# Sequence edits in a minibinder for a bacterial protein arginine phosphatase

The target is a bacterial low molecular weight protein arginine phosphatase.

Target sequence: MELLRVLFVCTGNICRSPMAEGLARHHAVRRGIPLSCASAGVGARSDLPASENGVQALRAKGVDIAEHRSQRIDGAQIEWADLIVAMEEEHRLAVREIPESTGKSVVLLSEWAGERPLGPGITDPIGGSPAEYARTADEIEGYIKRALARL

Starting binder sequence: SIFEEPFRRVGPDPKTAREYYRLLPRLYQEIARTAASEEEYLRLYAELNRVKRRGNAAYEALPR

Structure prediction before any mutation:
Amino acid sequence: MELLRVLFVCTGNICRSPMAEGLARHHAVRRGIPLSCASAGVGARSDLPASENGVQALRAKGVDIAEHRSQRIDGAQIEWADLIVAMEEEHRLAVREIPESTGKSVVLLSEWAGERPLGPGITDPIGGSPAEYARTADEIEGYIKRALARL
Amino acid sequence: SIFEEPFRRVGPDPKTAREYYRLLPRLYQEIARTAASEEEYLRLYAELNRVKRRGNAAYEALPR
Repeated sequence: MELLRVLFVCTGNICRSPMAEGLARHHAVRRGIPLSCASAGVGARSDLPASENGVQALRAKGVDIAEHRSQRIDGAQIEWADLIVAMEEEHRLAVREIPESTGKSVVLLSEWAGERPLGPGITDPIGGSPAEYARTADEIEGYIKRALARL
Repeated sequence: SIFEEPFRRVGPDPKTAREYYRLLPRLYQEIARTAASEEEYLRLYAELNRVKRRGNAAYEALPR
């Protein structure tokens, strides 16, 4: 299998997409899958750390995202990607407004896992409790594992 | 909250829901552009997310 470059996209790039990036990288290594991961946000302010509750939720899984710095999505990242994985439908719509997305594969995380979306996507845990972040991390991890099993 | 005014016209019908989803990316982008500090950005982002979650819950409760 050739290297697959995956860009995970959410709103702020401080909660969901950094968790998805870290979990995808972690599980790809363990499965021997050649995956290069990045993440960005459609409404991000650049150079912010991942939310502390997200860092802790992944630390409980043995995944370290403490060095993550947020970035606003741009055309160069989209051109780099073989696959763009959105956390919610609104993120897919926002990516499609960027000209470089023309012809690129843009899917929801649930779709990449081979499942039908059951709503707009994965709920943003920002402003929520540590437990809410942990549940979000579990949900993302489940989809990631199923998606990687299909490669 | 300043985010509730744009959503006052968002109701349970499909047309209004589509307007809501078109508005959200603009609001997130606006607070990223205009917030005076990282703290203000995070506060406004969390506040907008609370409003979005209430709107999504109301929409998902409608019969299909």

All structures and binding effects described here are predicted by computation, and none has been measured.

## Round 1

The binder receives Leu24Arg in helix 2, and Asn49Trp and Lys52Asn in helix 3. On the target, Leu24 grazes Glu90, Asn49 hydrogen-bonds to the backbone of Asp124 and Ile126, and Lys52 forms salt bridges with Glu88 and Glu90 while lying near the like-charged Arg16.

The variant scores far below the starting design. Arg24 pairs with Glu90, but Trp49 keeps only packing contacts and Asn52 has no stable partner. The new salt bridge probably cannot repay the polar bonds lost along helix 3.

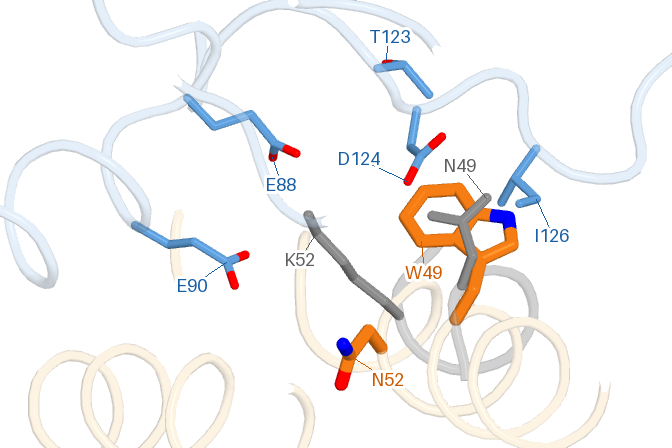
Asn49Trp and Lys52Asn near target Glu88, Glu90, Asp124 and Ile126, with old side chains in gray, new ones in orange and target residues in blue. These views use one predicted model apiece and draw its polar contacts as dashes; the text follows the consensus of the predictions, so the two can differ.

## Round 2

The edits are Ala35Trp, in the loop before helix 3, and Tyr41Gln and Glu60Ser within that helix. The backbone of Ala35 hydrogen-bonds to target Arg45. Tyr41 bonds to the backbone of target Gly43 and lies against Arg45 and Leu48, while Glu60 brushes Gly119 and Pro120.

Predicted binding is greatly reduced, and no reliable complex emerges. Removing the Tyr41 ring and crowding the loop are both plausible causes.

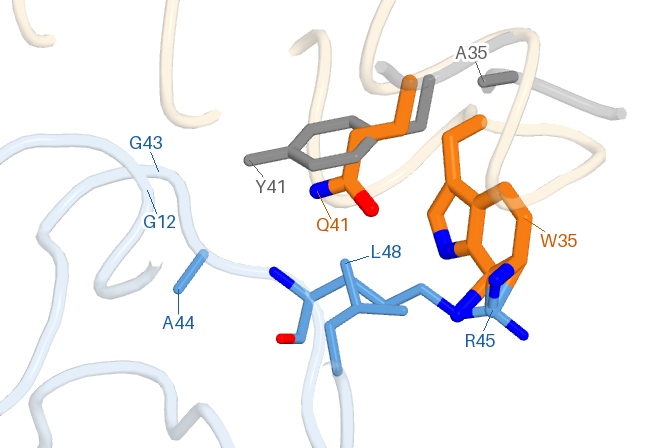
Tyr41Gln and Ala35Trp with target Gly43, Arg45 and Leu48.

## Round 3

Tyr45Phe and Glu60Ile both alter helix 3. Binder Tyr45 sits among target Thr11, Gly12, Ile14, Asp124 and Ile126, hydrogen-bonding to Asp124 and the Gly12 backbone. Glu60 is peripheral.

This design is predicted to bind more weakly. Phe45 still meets Thr11, Gly12 and Ile126 but makes no hydrogen bonds, and Ile60 rests on Pro120. The missing hydroxyl is the likelier cause, since it leaves Asp124 without one of its polar partners.

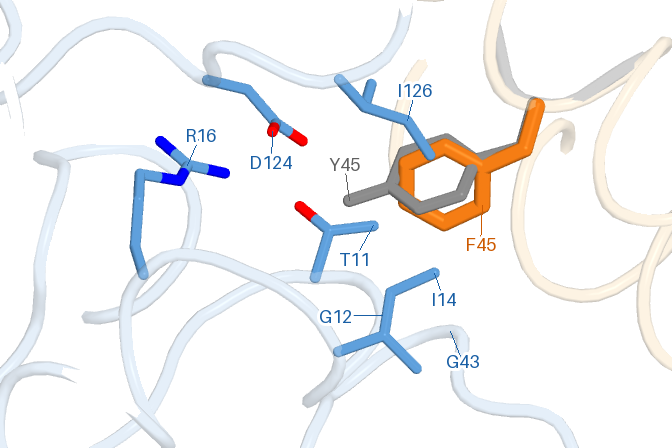
Tyr45Phe among target Thr11, Gly12, Ile14, Asp124 and Ile126.

## Round 4

Tyr41Asp is tested alone, replacing the binder ring that covers target Arg45 and Leu48 and bonds to the Gly43 backbone.

The result is a large predicted loss, with no dependable binding geometry. Although an acid might seem suited to a neighboring arginine, aspartate is probably too short to reach Gly43 and offers Leu48 little nonpolar surface.

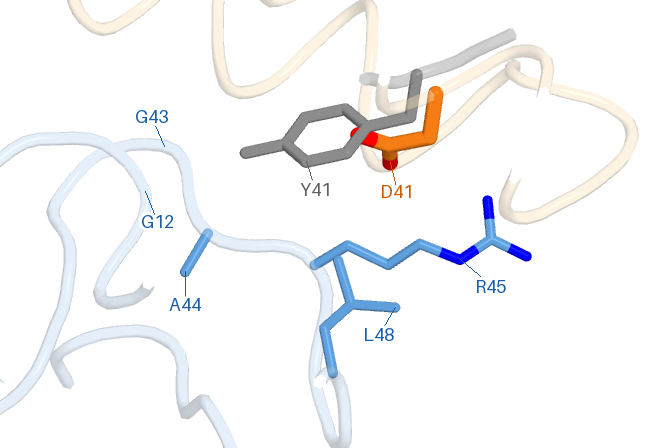
Tyr41Asp beside target Gly43, Arg45 and Leu48.

## Round 5

Arg33Tyr in helix 2 is combined with Tyr45Phe. Binder Arg33 only skims target Arg45, whereas Tyr45 bonds to Gly12 and Asp124.

The predicted effect is strongly negative. Tyr33 reaches target Arg72, Phe45 again lacks hydrogen bonds, and binder Ala32 loses its backbone bond to Arg45 as Tyr41 gains one. This rearrangement may compound the cost of the missing hydroxyl.

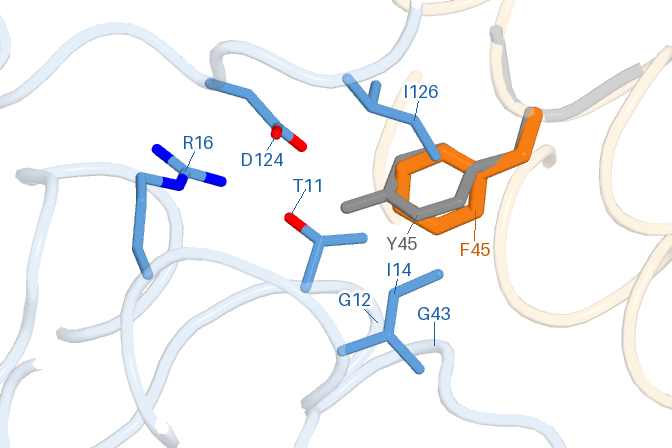
Tyr45Phe with target Thr11, Gly12, Asp124 and Ile126.

## Round 6

The single edit Pro25Ala falls within binder helix 2, where the proline has no lasting contact with the target.

Predicted binding is improved, and the variant becomes the best design so far. Ala25 only brushes target Glu90 and Ala94, but binder Tyr21, one turn away, now packs against Glu89, Glu90 and Leu93. Proline cannot donate a helical backbone hydrogen bond, so its removal probably lets the helix settle against this patch.

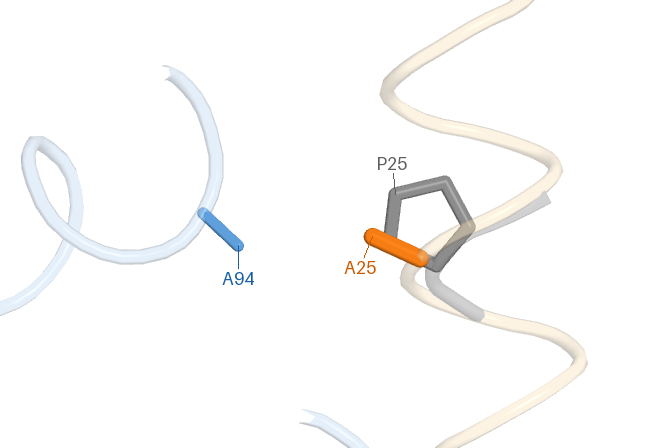
Pro25Ala near target Ala94.

## Round 7

Tyr28Phe in helix 2 is paired with Gly55Leu in helix 3. Binder Tyr28 leans on target Thr11, and Gly55 has no regular partner on the target.

The pair scores above the best design so far, and both edits are carried forward. Phe28 contacts Glu90 as well as Thr11, while Leu55 stays off the interface. The ring may fit better without a hydroxyl, and leucine favors a helix more than glycine does, but the contributions cannot be separated.

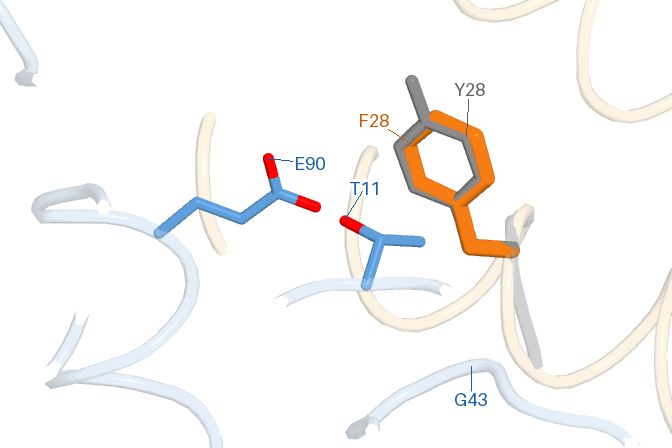
Tyr28Phe with target Thr11, Gly43 and Glu90.

## Round 8

The binder receives Ser37Asn in the loop and Arg53Gln in helix 3. The Ser37 backbone bonds to target Arg45, and Arg53 lies on Thr123 and forms a salt bridge with Glu132.

Predicted binding is essentially unchanged, and neither edit is kept. Asn37 preserves the backbone bond, while Gln53 merely grazes Thr123 and Asp124. The Glu132 salt bridge appears dispensable, unless Asn37 offsets its loss.

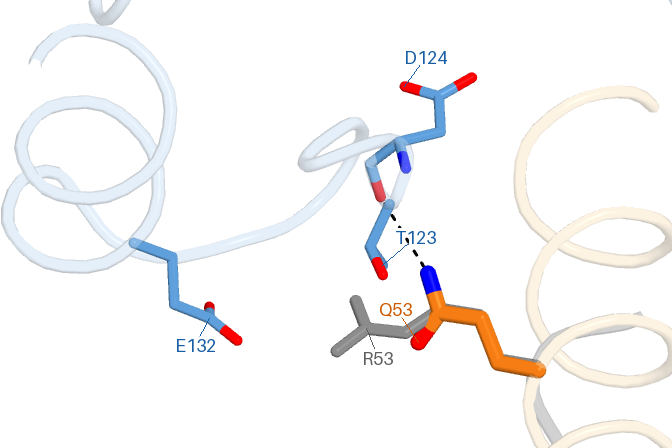
Arg53Gln near target Thr123, Asp124 and Glu132.

## Round 9

The edits are Pro6Ile in helix 1, Pro14Ile in the following loop and Ala46Arg in helix 3. Neither binder proline engages the target, and Ala46 makes only glancing contact with target Ile126.

A predicted gain makes this the best design so far, with all three edits retained. Arg46 packs on Ile126, binder Glu60 settles on Pro120, and Lys52 is no longer close to target Arg16. Arginine's long aliphatic stem may help cover Ile126, although the isoleucines, both away from the interface, could act through the fold.

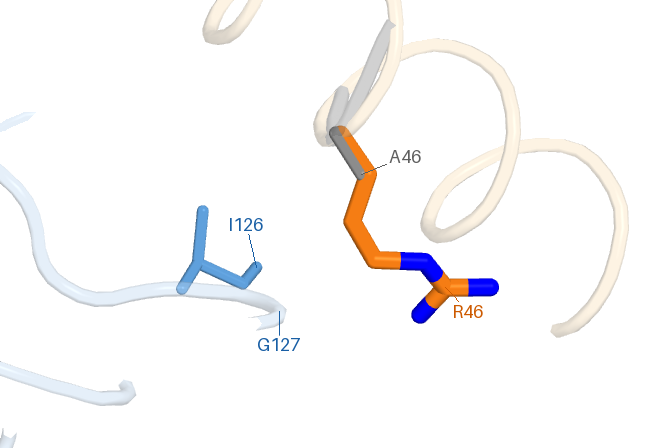
Ala46Arg beside target Ile126 and Gly127.

## Round 10

Arg18Lys in helix 2 accompanies Tyr41His. Binder Arg18 rests on target Leu93, and Tyr41 now covers Ala44 in addition to Arg45 and Leu48, still bonding to Gly43.

The variant scores below the best design so far. Lys18 maintains the Leu93 contact, but His41 retains only Arg45. The smaller ring probably cannot span this loop as tyrosine does.

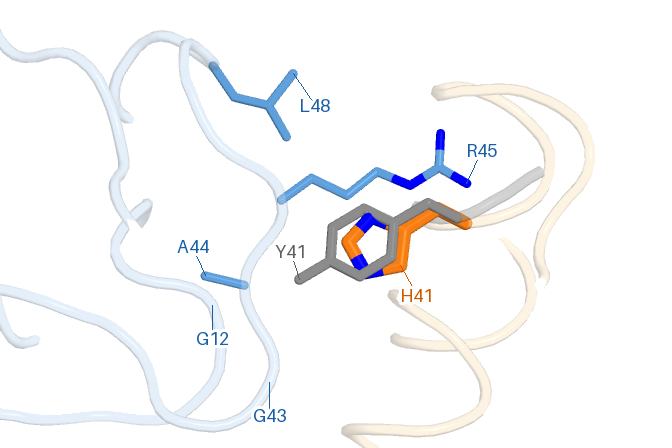
Tyr41His with target Gly43, Ala44, Arg45 and Leu48.

## Round 11

Ala32Leu, late in helix 2, is combined with Tyr41Arg. Both original residues hold the same target loop, Ala32 through a backbone bond to Arg45 and Tyr41 through packing and its Gly43 bond.

Predicted binding falls sharply, and the binder cannot be placed reliably. Arg41 would bring positive charge beside target Arg45 while removing the ring, and Leu32 may add crowding.

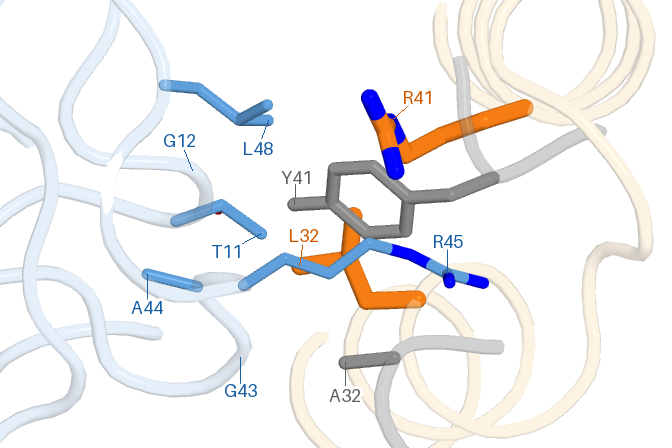
Tyr41Arg and Ala32Leu near target Gly43, Ala44, Arg45 and Leu48.

## Round 12

This round makes Ala32Tyr, Ala35Glu and Lys52Asn. Both binder alanines bond to target Arg45 through their backbones, and Lys52 bridges Glu88 and Glu90.

The design is predicted to bind much more weakly. Tyr32 engages target Arg72 instead of Arg45, Glu35 loses contact, and Asn52 has only a hydrogen bond to Glu88. Binder Arg18 and Tyr21 also leave Leu93, suggesting that the larger side chains shift the whole binder.

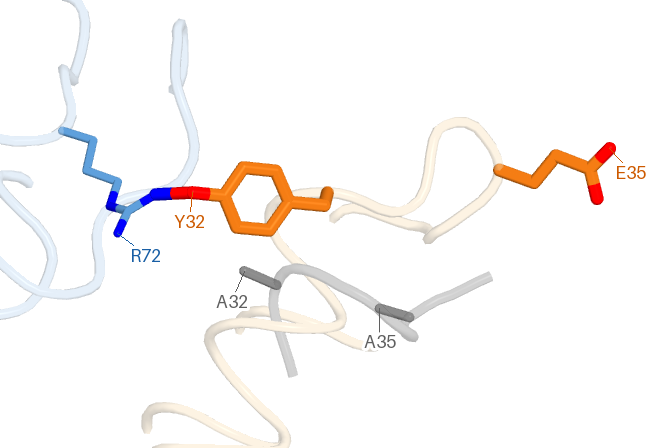
Ala32Tyr and Ala35Glu with target Arg72, the old binder superimposed on the new pose.

## Round 13

Ala32Gln is paired with Lys52Glu, changing a binder residue whose backbone holds target Arg45 and the lysine that pairs with Glu88 and Glu90.

The predicted effect is negative. Gln32 keeps the backbone bond and adds packing on Gly43 and Ala44, though binder Tyr41 loses Ala44. Glu52 now faces two like charges, making repulsion the likeliest explanation.

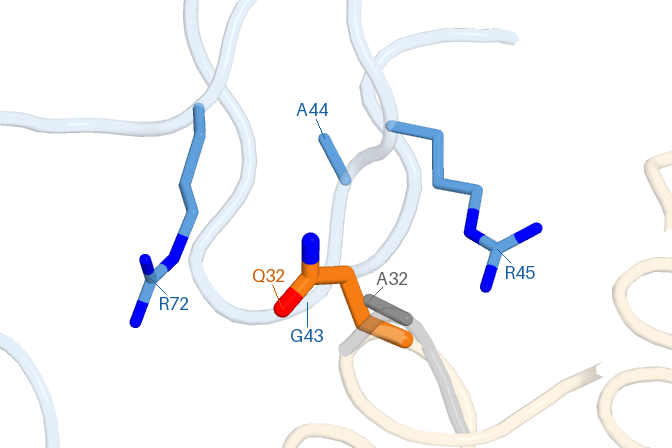
Ala32Gln beside target Gly43, Ala44, Arg45 and Arg72.

## Round 14

Ile31Lys is the only edit. Binder Ile31, in helix 2, has just a marginal contact with target Arg45.

The variant scores far below the best design so far. Lys31 finds no target partner, and binder Tyr21 loses Glu89, Glu90 and Leu93, although Phe28 gains Gly43 and Asn49 bonds to the Ile126 backbone. Local contacts do not explain so large an effect; the isoleucine may support the binder's own helix packing.

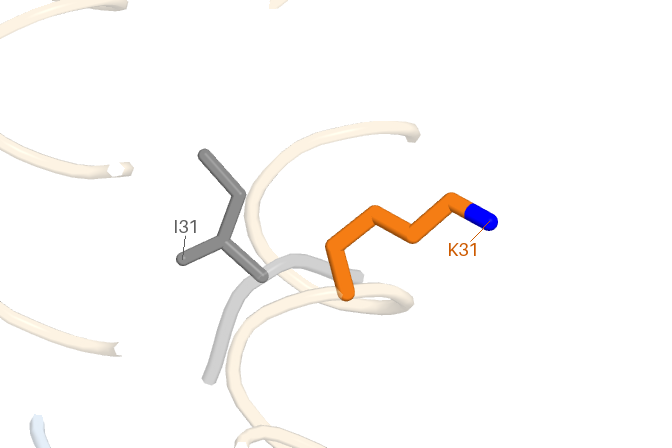
Ile31Lys, with no target residue near enough to be drawn.

## Round 15

The binder receives Ala32Tyr, Ser37Tyr and Arg53Lys. The backbones of Ala32 and Ser37 bond to target Arg45, and Arg53 contacts Thr123 and Glu132.

A large predicted loss follows, with no trustworthy pose. Because position 53 accepted glutamine in round 8, the bulky rings around Arg45 are the more probable cause.

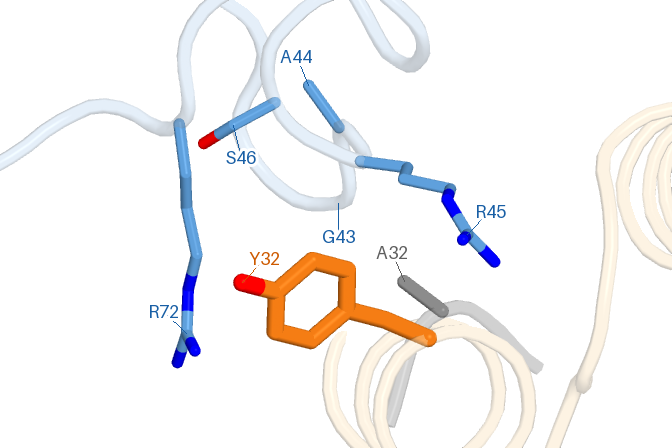
Ala32Tyr near target Gly43, Ala44, Arg45 and Arg72.

## Round 16

Gln29Asp in helix 2 is combined with Ala35Gln. Binder Gln29 lightly touches target Val42, Gly43 and Ala94, and Ala35 supplies a backbone bond to Arg45.

Predicted binding is much reduced. Neither new residue holds a contact with the target. Even a backbone bond may depend on a small side chain that lets the loop approach, although Asp29, a poor helix former, could share the blame.

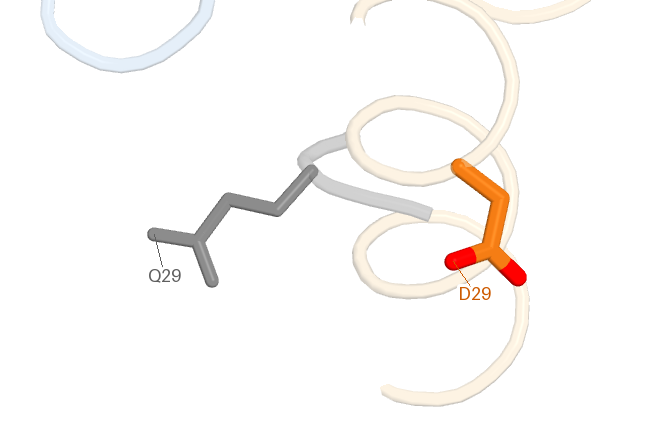
Gln29Asp, with the old binder overlaid on the new pose and no target residue close enough to show.

## Round 17

The edits are Phe28Asn, Asn49Ile and Lys52His. On the target, Phe28 packs against Thr11 and Glu90, Asn49 bonds to the Asp124 backbone, and Lys52 pairs with Glu88 and Glu90.

This combination is predicted to bind far more weakly. Asn28 still meets Thr11 and hydrogen-bonds to Glu90, but Ile49 only packs and His52 scarcely reaches Glu88. Giving up a ring, a backbone bond and the salt bridges together probably outweighs the new bond.

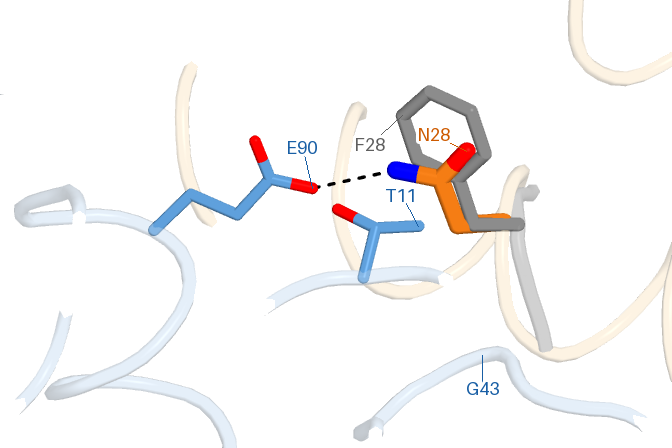
Phe28Asn with target Thr11, Gly43 and Glu90.

## Round 18

Tyr21Arg is made in helix 2 together with the reversions Ala25Pro and Phe28Tyr. Binder Tyr21 covers target Glu89, Glu90 and Leu93, Ala25 brushes Glu90 and Ala94, and Phe28 contacts Thr11 and Glu90.

The predicted effect is strongly negative. Arg21 loses Leu93 and forms no salt bridge with the glutamates, and Tyr28 loses Glu90. Pro25 packs on Glu90 and Ala94, but that apparently cannot make up for the lost ring and a less regular helix.

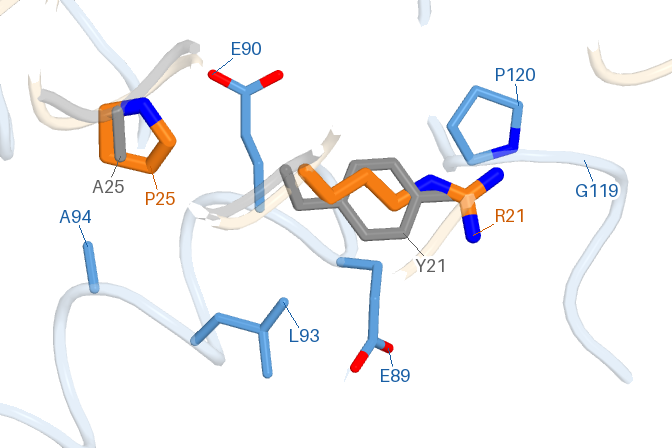
Tyr21Arg and Ala25Pro near target Glu89, Glu90, Leu93 and Ala94.

## Round 19

The binder receives Arg18Val, Tyr45Arg and Arg46Leu. Arg18 rests on target Leu93 and Arg46 on Ile126, while Tyr45 hydrogen-bonds to Gly12 and Asp124.

The variant scores about level with the best design so far and is not adopted. Val18 and Leu46 preserve the packing, suggesting that charge is not essential at either position. The binder's new Arg45 packs on Thr11 and Ile126 and forms a salt bridge with Asp124, which binder Asn49 releases. Unlike phenylalanine, arginine can give this acid a polar partner, which may explain why it is tolerated.

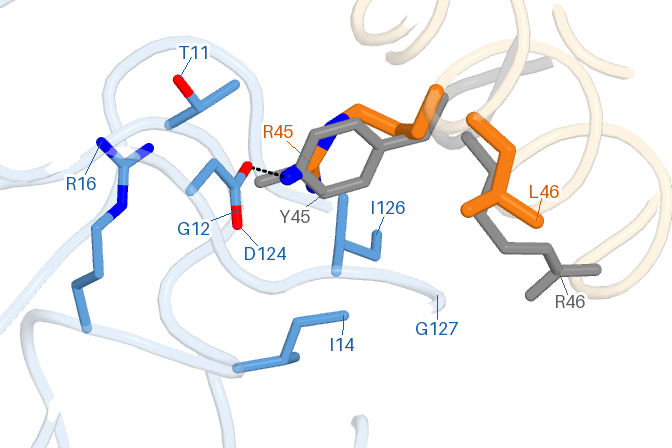
Tyr45Arg and Arg46Leu among target Thr11, Gly12, Asp124 and Ile126.

## The overall best design

The best design is that of round 9, carrying Pro6Ile, Pro14Ile, Pro25Ala, Tyr28Phe, Ala46Arg and Gly55Leu. It scores far above the starting design, and its interface is predicted with confidence.

Final binder sequence: SIFEEIFRRVGPDIKTAREYYRLLARLFQEIARTAASEEEYLRLYRELNRVKRRLNAAYEALPR

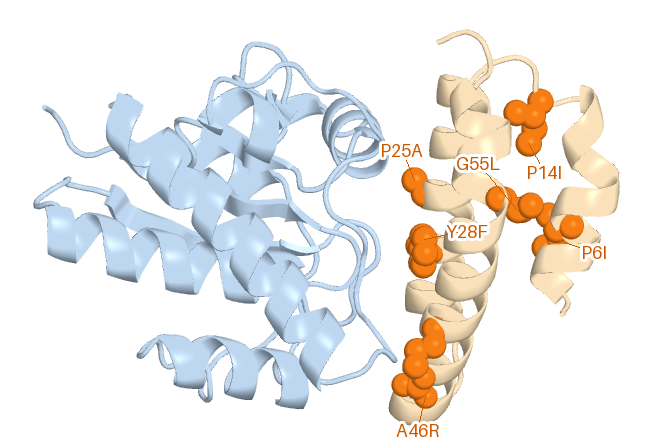
The final complex, with the target in pale blue, the binder in pale orange and the side chains that differ from the start as orange spheres.

## What the predictions favor

At the target loop from Gly43 to Leu48, the predictions favor tyrosine at binder position 41, where every replacement accompanies a predicted loss. The backbones of binder residues 32, 35 and 37 hold target Arg45, and compact side chains appear to suit them best.

Along helix 3, position 45 appears to need a large side chain that can pack on target Thr11 and Ile126 and bond to Asp124, either tyrosine or possibly arginine. Asn49 supplies a bond to the Asp124 backbone, Lys52 complements Glu88 and Glu90, and a side chain longer than alanine at position 46 covers Ile126. Positions 18 and 53 seem more permissive.

In helix 2, the favored arrangement has alanine at position 25, Tyr21 and Phe28 lying against the target surface around Glu90, and Ile31 retained. The final model also pairs binder Arg22 with target Glu97, a contact no edit tests.

The predictions argue against proline at position 25, lysine at 31, bulky residues around target Arg45, a purely nonpolar ring at 45 and a neutral or acidic residue at 52. Apart from the single edits at positions 25, 31 and 41, these preferences are inferred from edits made in combination.